# Editing a nanobody against a malvid Rpn6 N-terminal domain protein

The binder covers a mostly helical surface of its target, a 26S proteasome regulatory subunit Rpn6 N-terminal domain-containing protein from malvids. The binder is a 115-residue nanobody, and the target sequence may represent just one domain.

Target: MSSSYLPATTDSIAQALEASNRSDSISILYRVLDDPSSSPDALRIKEQAITNLSDYLREENRAQDLCNLLTVETLLFTDSQGKNCQNCQGNY

Starting nanobody: EVQLVESGGGLVQAGESLRLSCAASGSIASMSLLGWYRQPPGKQREGVAAIVAHDVRAYAESVKGRFAISKANAKNTVYLQMNSLRPEDTAVYYCKVDYNNREYWGQGTQVTVSS

This is the structural model for those sequences.
Amino acid sequence: MSSSYLPATTDSIAQALEASNRSDSISILYRVLDDPSSSPDALRIKEQAITNLSDYLREENRAQDLCNLLTVETLLFTDSQGKNCQNCQGNY
Amino acid sequence: EVQLVESGGGLVQAGESLRLSCAASGSIASMSLLGWYRQPPGKQREGVAAIVAHDVRAYAESVKGRFAISKANAKNTVYLQMNSLRPEDTAVYYCKVDYNNREYWGQGTQVTVSS
């Protein structure tokens, strides 16, 4: 279990959104995703974290990290809602 | 160009453990994704576990609590510890890394779990 995670709570999301710069916001949101909890409440918060991260990564033109985040989303949730990342999947 | 070599696969009985290793020819600290995938017989390849930015770890629901992904940056090696193995874990397991907007795959290692 990683000691660097933040608990997946609304307070942690608020901390990320109130951070003084984009880099800190991104770091906090990743730490929320690393919370080992799989409770329904934690998964709801992780979904919010993924949404905010996706927006930030898109704004920062970090396409590879965005594709990797979709991999995380697919692994964390059993629902097949993931989008194909046309550039990062290298579909054949 | 990154080369990946998986090892540690084999034939085991249900309930036993295996540890897979993936040795990379480059610095894994520079890679944006370190992952394990598997292809069960007659099925499509599926994700098993990944480490992404900020060392965030994610697992497929079917393996959570039984499998653990880890890495040793000093050895440029990614690991998959597989505990409480079940026959449905039978598959070819592949290591994947993402580096410089390209993905690299190992050759695969067979894991067979008999009941």
């Amino acid at each position: 279990m990683s000691s660097s995670y933040l608990p997946a709570t609304t307070d942690s999301i608020a901390q990320a959104l109130e951070a003084s710069n984009r880099s800190d916001s991104i770091s906090i949101l990743y730490r929320v995703l690393d919370d080992p909890s799989s409770s329904p409440d934690a998964l709801r918060i992780k979904e919010q974290a993924i949404t905010n991260l996706s927006d930030y990564l898109r704004e920062e033109n970090r396409a590879q990290d965005l594709c990797n985040l979709l991999t995380v989303e697919t692994l964390l949730f059993t629902d097949s809602q993931g989008k194909n990342c046309q550039n990062c999947q290298g579909n054949y | 160009e990154v080369q990946l070599v998986e090892s540690g696969g084999g034939l085991v009985q249900a309930g036993e453990s295996l540890r897979l290793s993936c040795a990379a020819s480059g610095s894994i600290a520079s890679m944006s994704l370190l992952g394990w995938y598997r292809q069960p017989p007659g099925k499509q390849r599926e994700g098993v576990a990944a480490i992404v930015a900020h060392d965030v770890r994610a697992y497929a629901e079917s393996v959570k609590g039984r499998f653990a992904i880890s890495k040793a940056n000093a050895k440029n090696t990614v690991y998959l510890q597989m505990n409480s193995l079940r026959p449905e874990d039978t598959a070819v397991y592949y290591c994947k890394v993402d580096y410089n907007n390209r993905e690299y795959w190992g050759q695969g290692t067979q894991v067979t779990v008999s009941s």

Residues are numbered sequentially along each chain, without an antibody numbering scheme. All structures and binding effects here are computed, and only experiments could confirm them. Each variant is compared with the parent, the best design up to that point. Edits always refer to the nanobody.

## p.Leu33Val

What happens when this CDR1 leucine is shortened?

Result: A large predicted loss. Binder Leu33 rests against target Asn68 and Thr71, whereas the valine variant has no reliable docked arrangement. Valine is still hydrophobic but branches closer to the backbone, so it may lack the necessary reach.

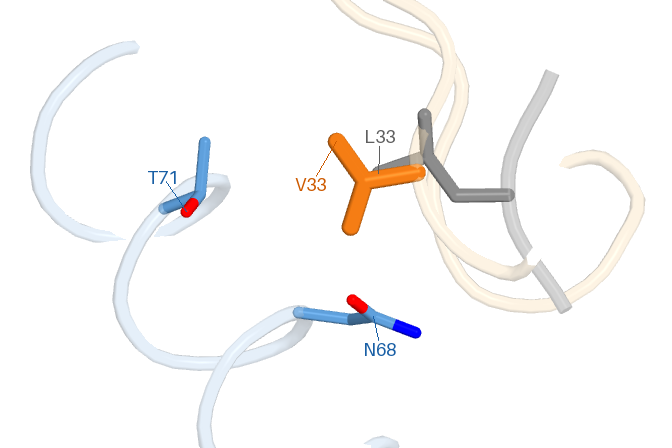
p.Leu33Val beside target Asn68 and Thr71, with the old side chain gray, the new one orange and target residues blue. Here and below, any dashes link polar atoms that lie close in one sampled model; the text follows the consensus of the predictions, so the two can differ.

## p.Tyr59Glu

How does an acid fare in place of this CDR2 aromatic?

Result: The calculation disfavors it. Tyr59 grazes target Leu75 and Leu76, while glutamate brushes only Leu75. A charge beside these leucines is plausibly unwelcome, although such light contacts say little.

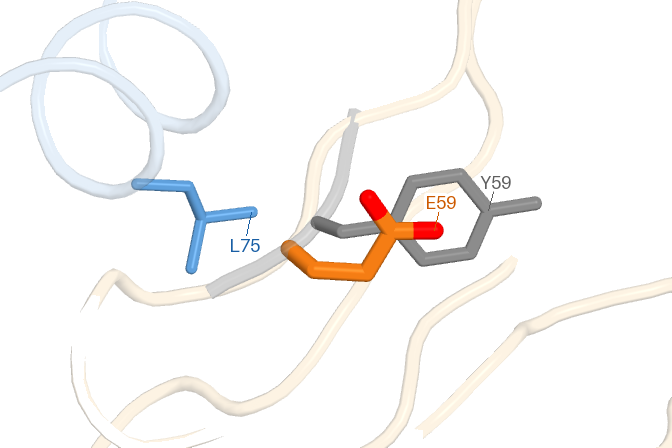
p.Tyr59Glu with target Leu75.

## p.Ser32Ala + p.Asn101Arg

What follows from removing a CDR1 hydroxyl and adding a CDR3 charge?

Result: Predicted affinity is much lower. In the parent, Ser32 hydrogen-bonds to target Asn68 through both backbone and side chain, and Asn101 skims target Gln64. The variant cannot be placed with confidence. Alanine lacks the bonding hydroxyl, but arginine may share the blame.

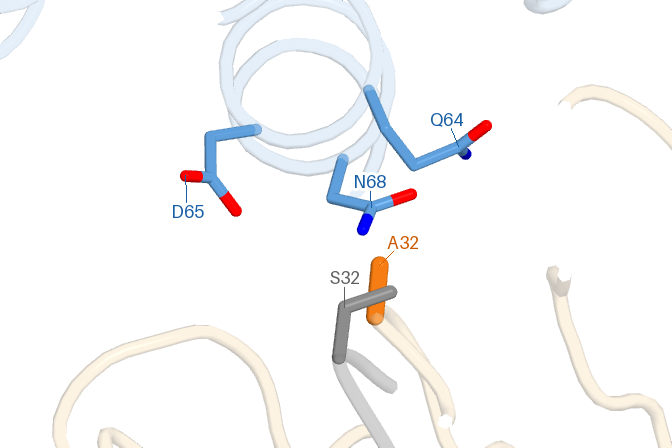
p.Ser32Ala with target Gln64, Asp65 and Asn68.

## p.Ala58Ile + p.Tyr59Val

What is the effect of enlarging one CDR2 residue and shrinking its neighbor?

Result: A predicted gain, making this the new parent. Ala58 lies against target Val72 and Leu75, and isoleucine extends that contact to Leu76. Val59 only brushes Leu75, where tyrosine also grazed Leu76. Binder Asp98 loses its hydrogen bond to target Gln64. Fuller hydrophobic packing may outweigh that loss, though the edits are not tested separately.

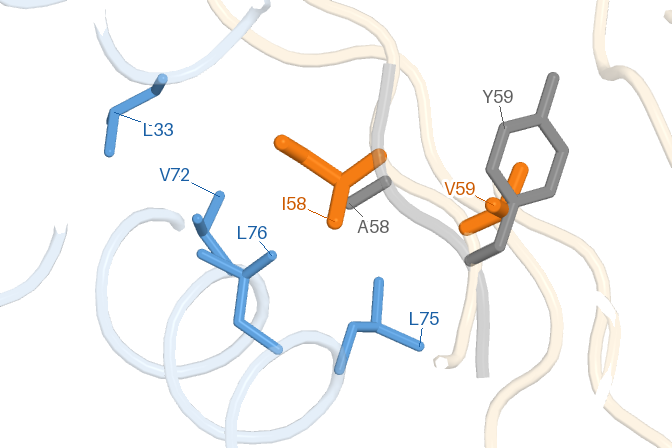
p.Ala58Ile + p.Tyr59Val with target Leu33, Val72, Leu75 and Leu76.

## p.Arg57Tyr

Does it matter if this CDR2 arginine becomes aromatic?

Result: Predicted affinity is essentially unchanged, and the parent stays. Both residues hydrogen-bond to target Asp34 through their backbone, which probably explains why the side chain can be exchanged.

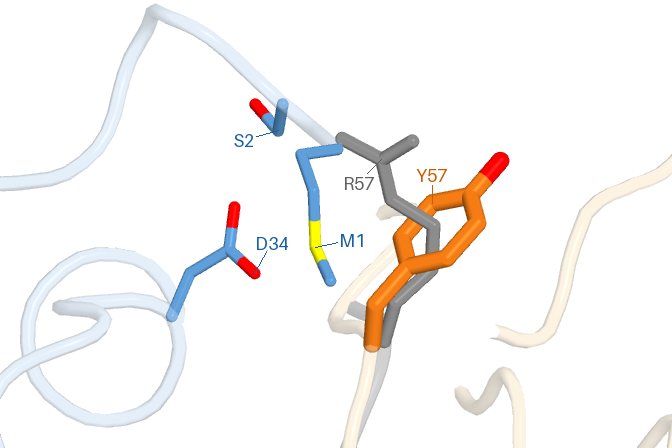
p.Arg57Tyr with target Met1, Ser2 and Asp34.

## p.Ile58Glu

How does a negative charge fare at this CDR2 position?

Result: It is strongly disfavored by the calculation. Ile58 sits against target Val72, Leu75 and Leu76. Glutamate keeps no consistent target contact, and the nanobody docks differently. Burying a carboxylate among these nonpolar side chains would probably cost hydration without supplying a bonding partner.

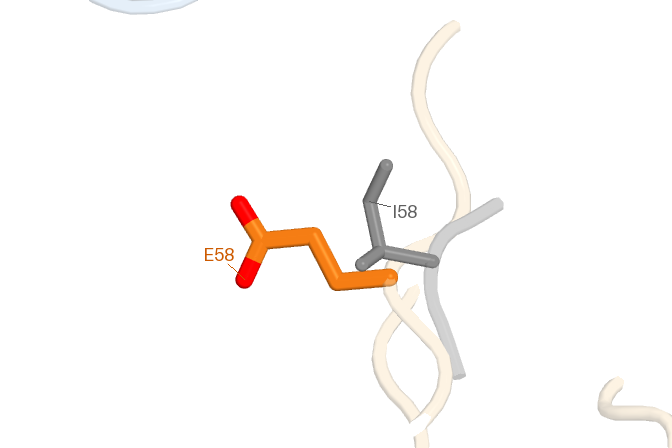
p.Ile58Glu, with the parent laid onto the variant's pose and no target residue near enough to draw.

## p.Ser32Leu + p.Asn101Tyr

What do bulkier side chains do in CDR1 and CDR3?

Result: The variant ranks far lower. No dependable binding mode replaces the parent's, in which Ser32 bonds to target Asn68 and Asn101 grazes target Gln64. Leucine cannot supply serine's side-chain hydrogen bond, a possible cause that cannot be separated from the effect of tyrosine.

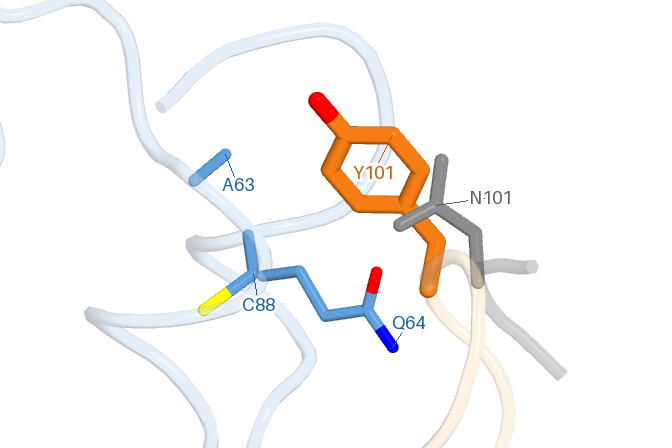
p.Asn101Tyr with target Ala63, Gln64 and Cys88.

## p.Ala53Leu + p.Val56Glu

What comes of adding bulk and an acid to CDR2?

Result: The pair is expected to hurt badly. Both original residues lean on target Tyr30, and Val56 also meets target Leu33 and Asp34. The variant's placement is uncertain. Leucine could crowd the ring, glutamate could be repelled by Asp34, or both.

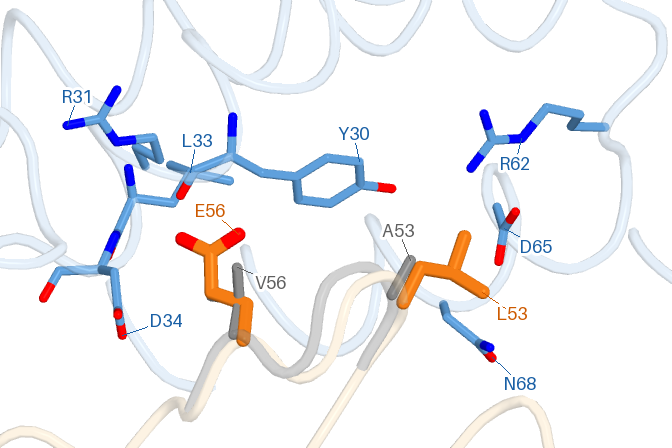
p.Ala53Leu + p.Val56Glu laid onto the parent's pose, with target Tyr30, Arg31, Leu33, Asp34, Arg62, Asp65 and Asn68.

## p.Leu33Gln + p.Val52Tyr

How do an amide in CDR1 and an aromatic in CDR2 perform together?

Result: Predicted affinity falls sharply. In the parent, binder Leu33 contacts target Asn68 and Thr71, and Val52 contacts target Val72. The variant finds no convincing pose. Glutamine's polarity or tyrosine's size may spoil the fit against this helix.

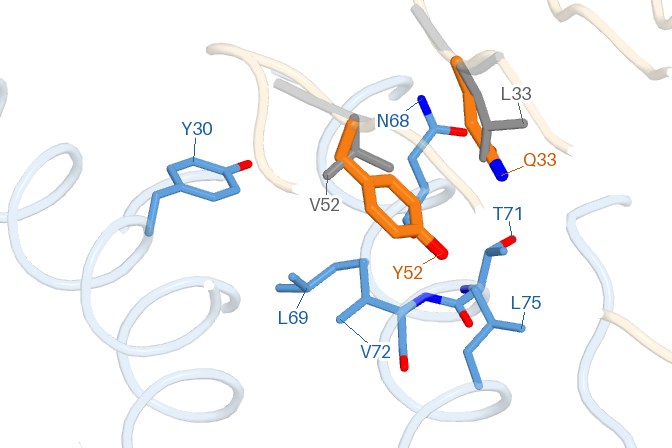
p.Leu33Gln + p.Val52Tyr laid onto the parent's pose, with target Tyr30, Asn68, Leu69, Thr71, Val72 and Leu75.

## p.Ile58His

What does an imidazole ring do here?

Result: It brings a large predicted loss. Isoleucine's packing on target Val72, Leu75 and Leu76 gives way to an unresolved docking arrangement. A flat, polar ring seems a poor match for this aliphatic patch.

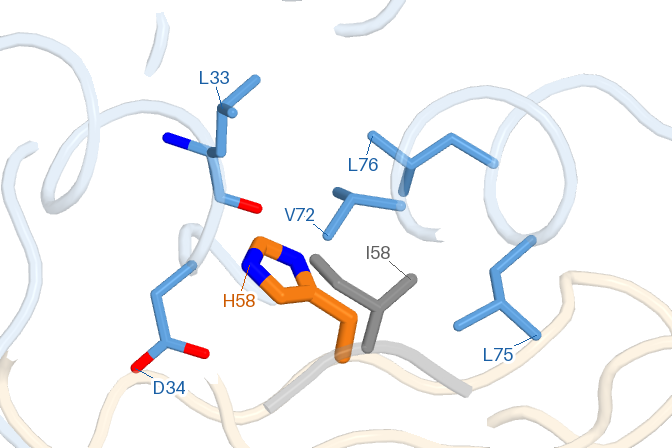
p.Ile58His with target Leu33, Asp34, Val72, Leu75 and Leu76.

## p.His54Asn + p.Asp98Ser

What happens with smaller, neutral polar residues in CDR2 and CDR3?

Result: The calculation favors the pair, and both edits carry forward. His54 touches target Ser27 and Tyr30, while asparagine keeps only Tyr30. Ser98, like the aspartate before it, just skims target Gln64 and Asn68. These contacts do not explain the gain, and neither edit can be credited alone.

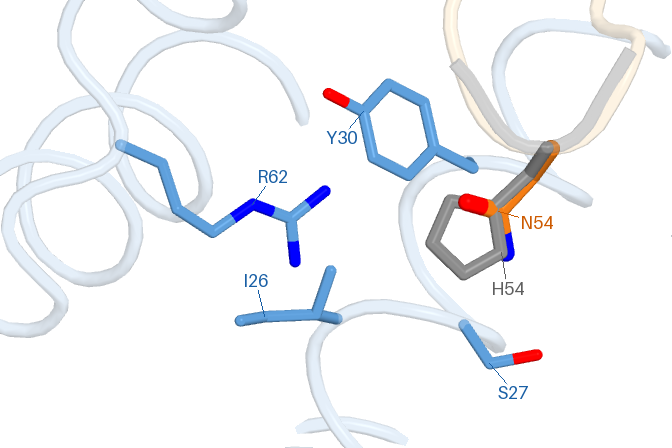
p.His54Asn with target Ile26, Ser27, Tyr30 and Arg62.

## p.Ile58Ala + p.Ser98Asn

What follows from restoring alanine in CDR2 while placing an amide in CDR3?

Result: The variant ranks far below the parent and has no trustworthy pose. Alanine is too short to reproduce all of isoleucine's packing on target Val72, Leu75 and Leu76, and asparagine replaces a serine lightly touching target Gln64 and Asn68. The starting design docks with Ala58, so lost packing alone may not be the explanation.

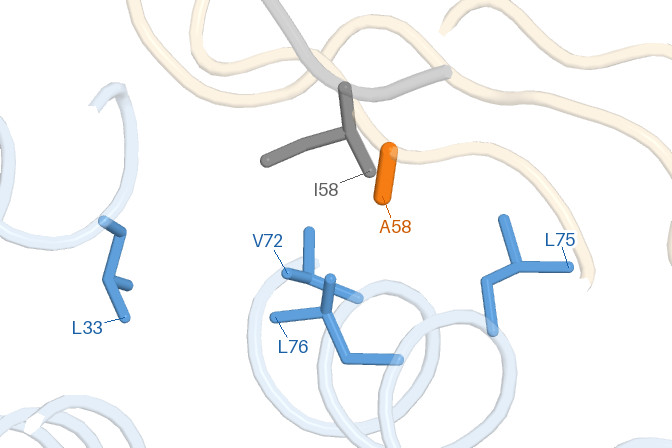
p.Ile58Ala with target Leu33, Val72, Leu75 and Leu76.

## p.Ser32Phe + p.Ile58Leu

How does a CDR1 aromatic fare alongside an isomer swap in CDR2?

Result: The calculation strongly disfavors them. The nanobody shifts: position 32 trades hydrogen bonds with target Asn68 for packing on Glu47 and Ile50, and position 58 moves from target Val72, Leu75 and Leu76 to Leu66, Leu69 and Leu70. These new contacts apparently do not compensate for the original fit.

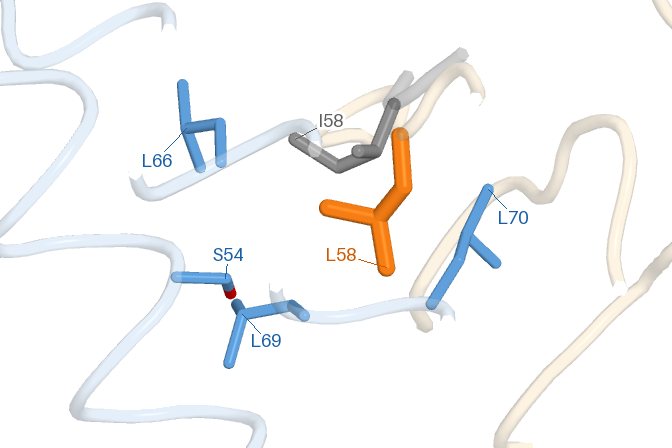
p.Ile58Leu, with the parent laid onto the variant's pose, beside target Ser54, Leu66, Leu69 and Leu70.

## p.Asn54Tyr + p.Ile58Met

What do a large ring and a flexible chain do in CDR2?

Result: Predicted affinity is far lower. Tyr54 adds target Ile26 and Ser27 to asparagine's contact with Tyr30, and Met58 retains target Val72, Leu75 and Leu76. Binder Asn101 even gains a backbone hydrogen bond to target Gln64. The contacts leave the loss unexplained, a reminder that touching more residues need not improve a design.

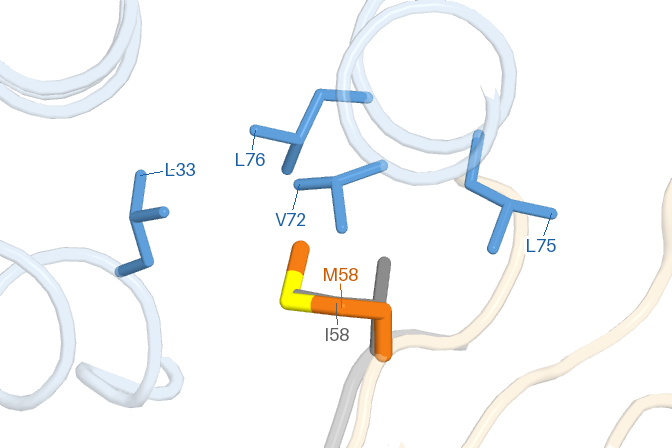
p.Ile58Met with target Leu33, Val72, Leu75 and Leu76.

## p.Ile58Leu + p.Asn101His

What happens when the CDR2 isomer swap accompanies a CDR3 histidine?

Result: Another large predicted loss. The parent's Ile58 packs against target Val72, Leu75 and Leu76 while Asn101 grazes Gln64, but the variant has no clear docking solution. Both Leu58 variants fare poorly, hinting that branching matters, although each carries a second edit.

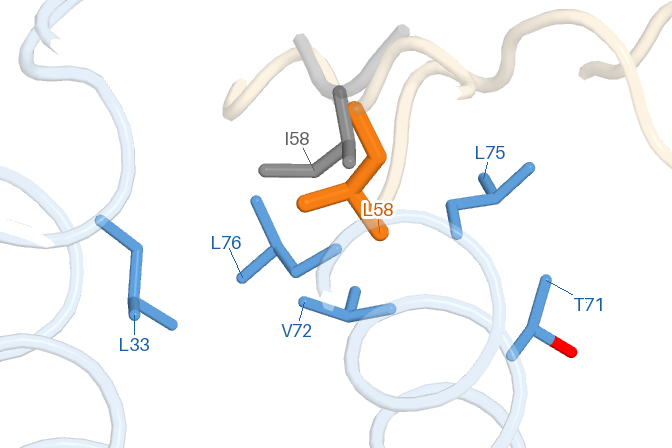
p.Ile58Leu laid onto the parent's pose, with target Leu33, Thr71, Val72, Leu75 and Leu76.

## p.Ser32Asn + p.Ala53Lys

How do an amide in CDR1 and a lysine in CDR2 perform?

Result: They are expected to hurt substantially, and the model cannot settle on a pose. Asparagine can hydrogen-bond but may not reproduce serine's geometry with target Asn68. Lysine puts a long, charged chain where alanine meets target Tyr30. Either could be responsible.

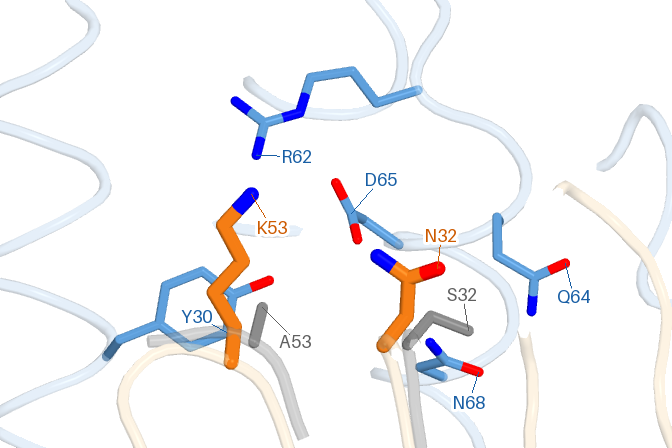
p.Ser32Asn + p.Ala53Lys with target Tyr30, Arg62, Gln64, Asp65 and Asn68.

## p.Val56Thr

What is the effect of exchanging a methyl for a hydroxyl in CDR2?

Result: The variant ranks higher and becomes the parent. Threonine keeps valine's branched shape and its contacts with target Tyr30, Leu33 and Asp34. An uncharged hydroxyl may suit the surroundings of Asp34 better than a methyl, though no new hydrogen bond appears.

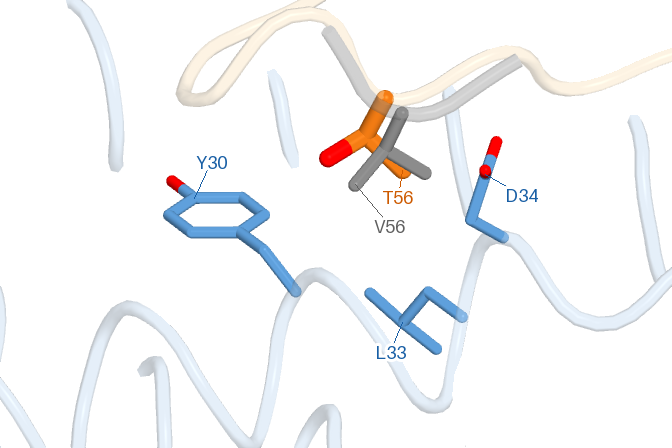
p.Val56Thr with target Tyr30, Leu33 and Asp34.

## The resulting design

The best design combines p.His54Asn + p.Val56Thr + p.Ala58Ile + p.Tyr59Val + p.Asp98Ser. It ranks far above the starting nanobody, and its interface is predicted with confidence.

Final nanobody: EVQLVESGGGLVQAGESLRLSCAASGSIASMSLLGWYRQPPGKQREGVAAIVANDTRIVAESVKGRFAISKANAKNTVYLQMNSLRPEDTAVYYCKVSYNNREYWGQGTQVTVSS

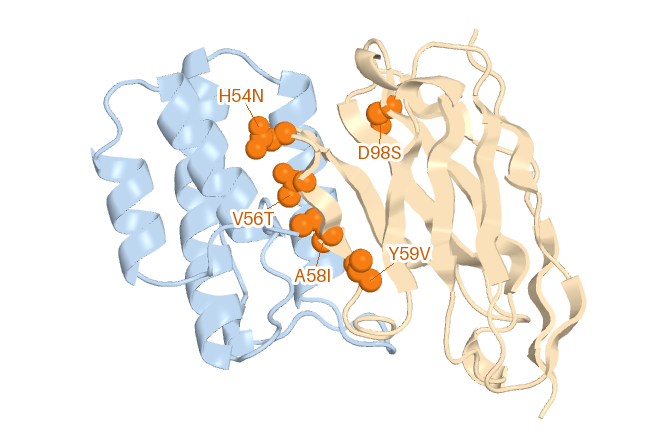
The final complex, with the target pale blue, the binder pale orange and side chains that differ from the start as orange spheres.

## What the predictions favor on this target

CDR2 supplies much of the modelled interface. The predictions favor isoleucine at binder position 58, against target Leu33, Val72, Leu75 and Leu76, with Val52 also meeting target Val72. Around target Tyr30 they favor compact, uncharged residues: Ala53, Asn54 and Thr56. Binder position 57 bonds to target Asp34 through its backbone and tolerates tyrosine, although Arg57 adds a salt bridge in the final model.

In CDR1, the predictions favor keeping Ser32 for hydrogen bonding to target Asn68, and Leu33 for packing on target Asn68 and Thr71. Every variant altering either ranks far lower, though Ser32 is never edited alone. At the margins of the final model, framework Glu61, Ser62 and Lys64 meet target Ser38, Ser80 and Pro36 respectively, with Lys64 also near the like charge of target Lys46.

The clearest things to avoid are glutamate or histidine at binder position 58, valine at 33 and glutamate at 59. Paired edits also caution against bulk at 52 to 54, an acid at 56, and leucine or methionine at 58. Overall, the calculations favor closely fitted aliphatic side chains on the hydrophobic patch and small, neutral ones along its polar edge.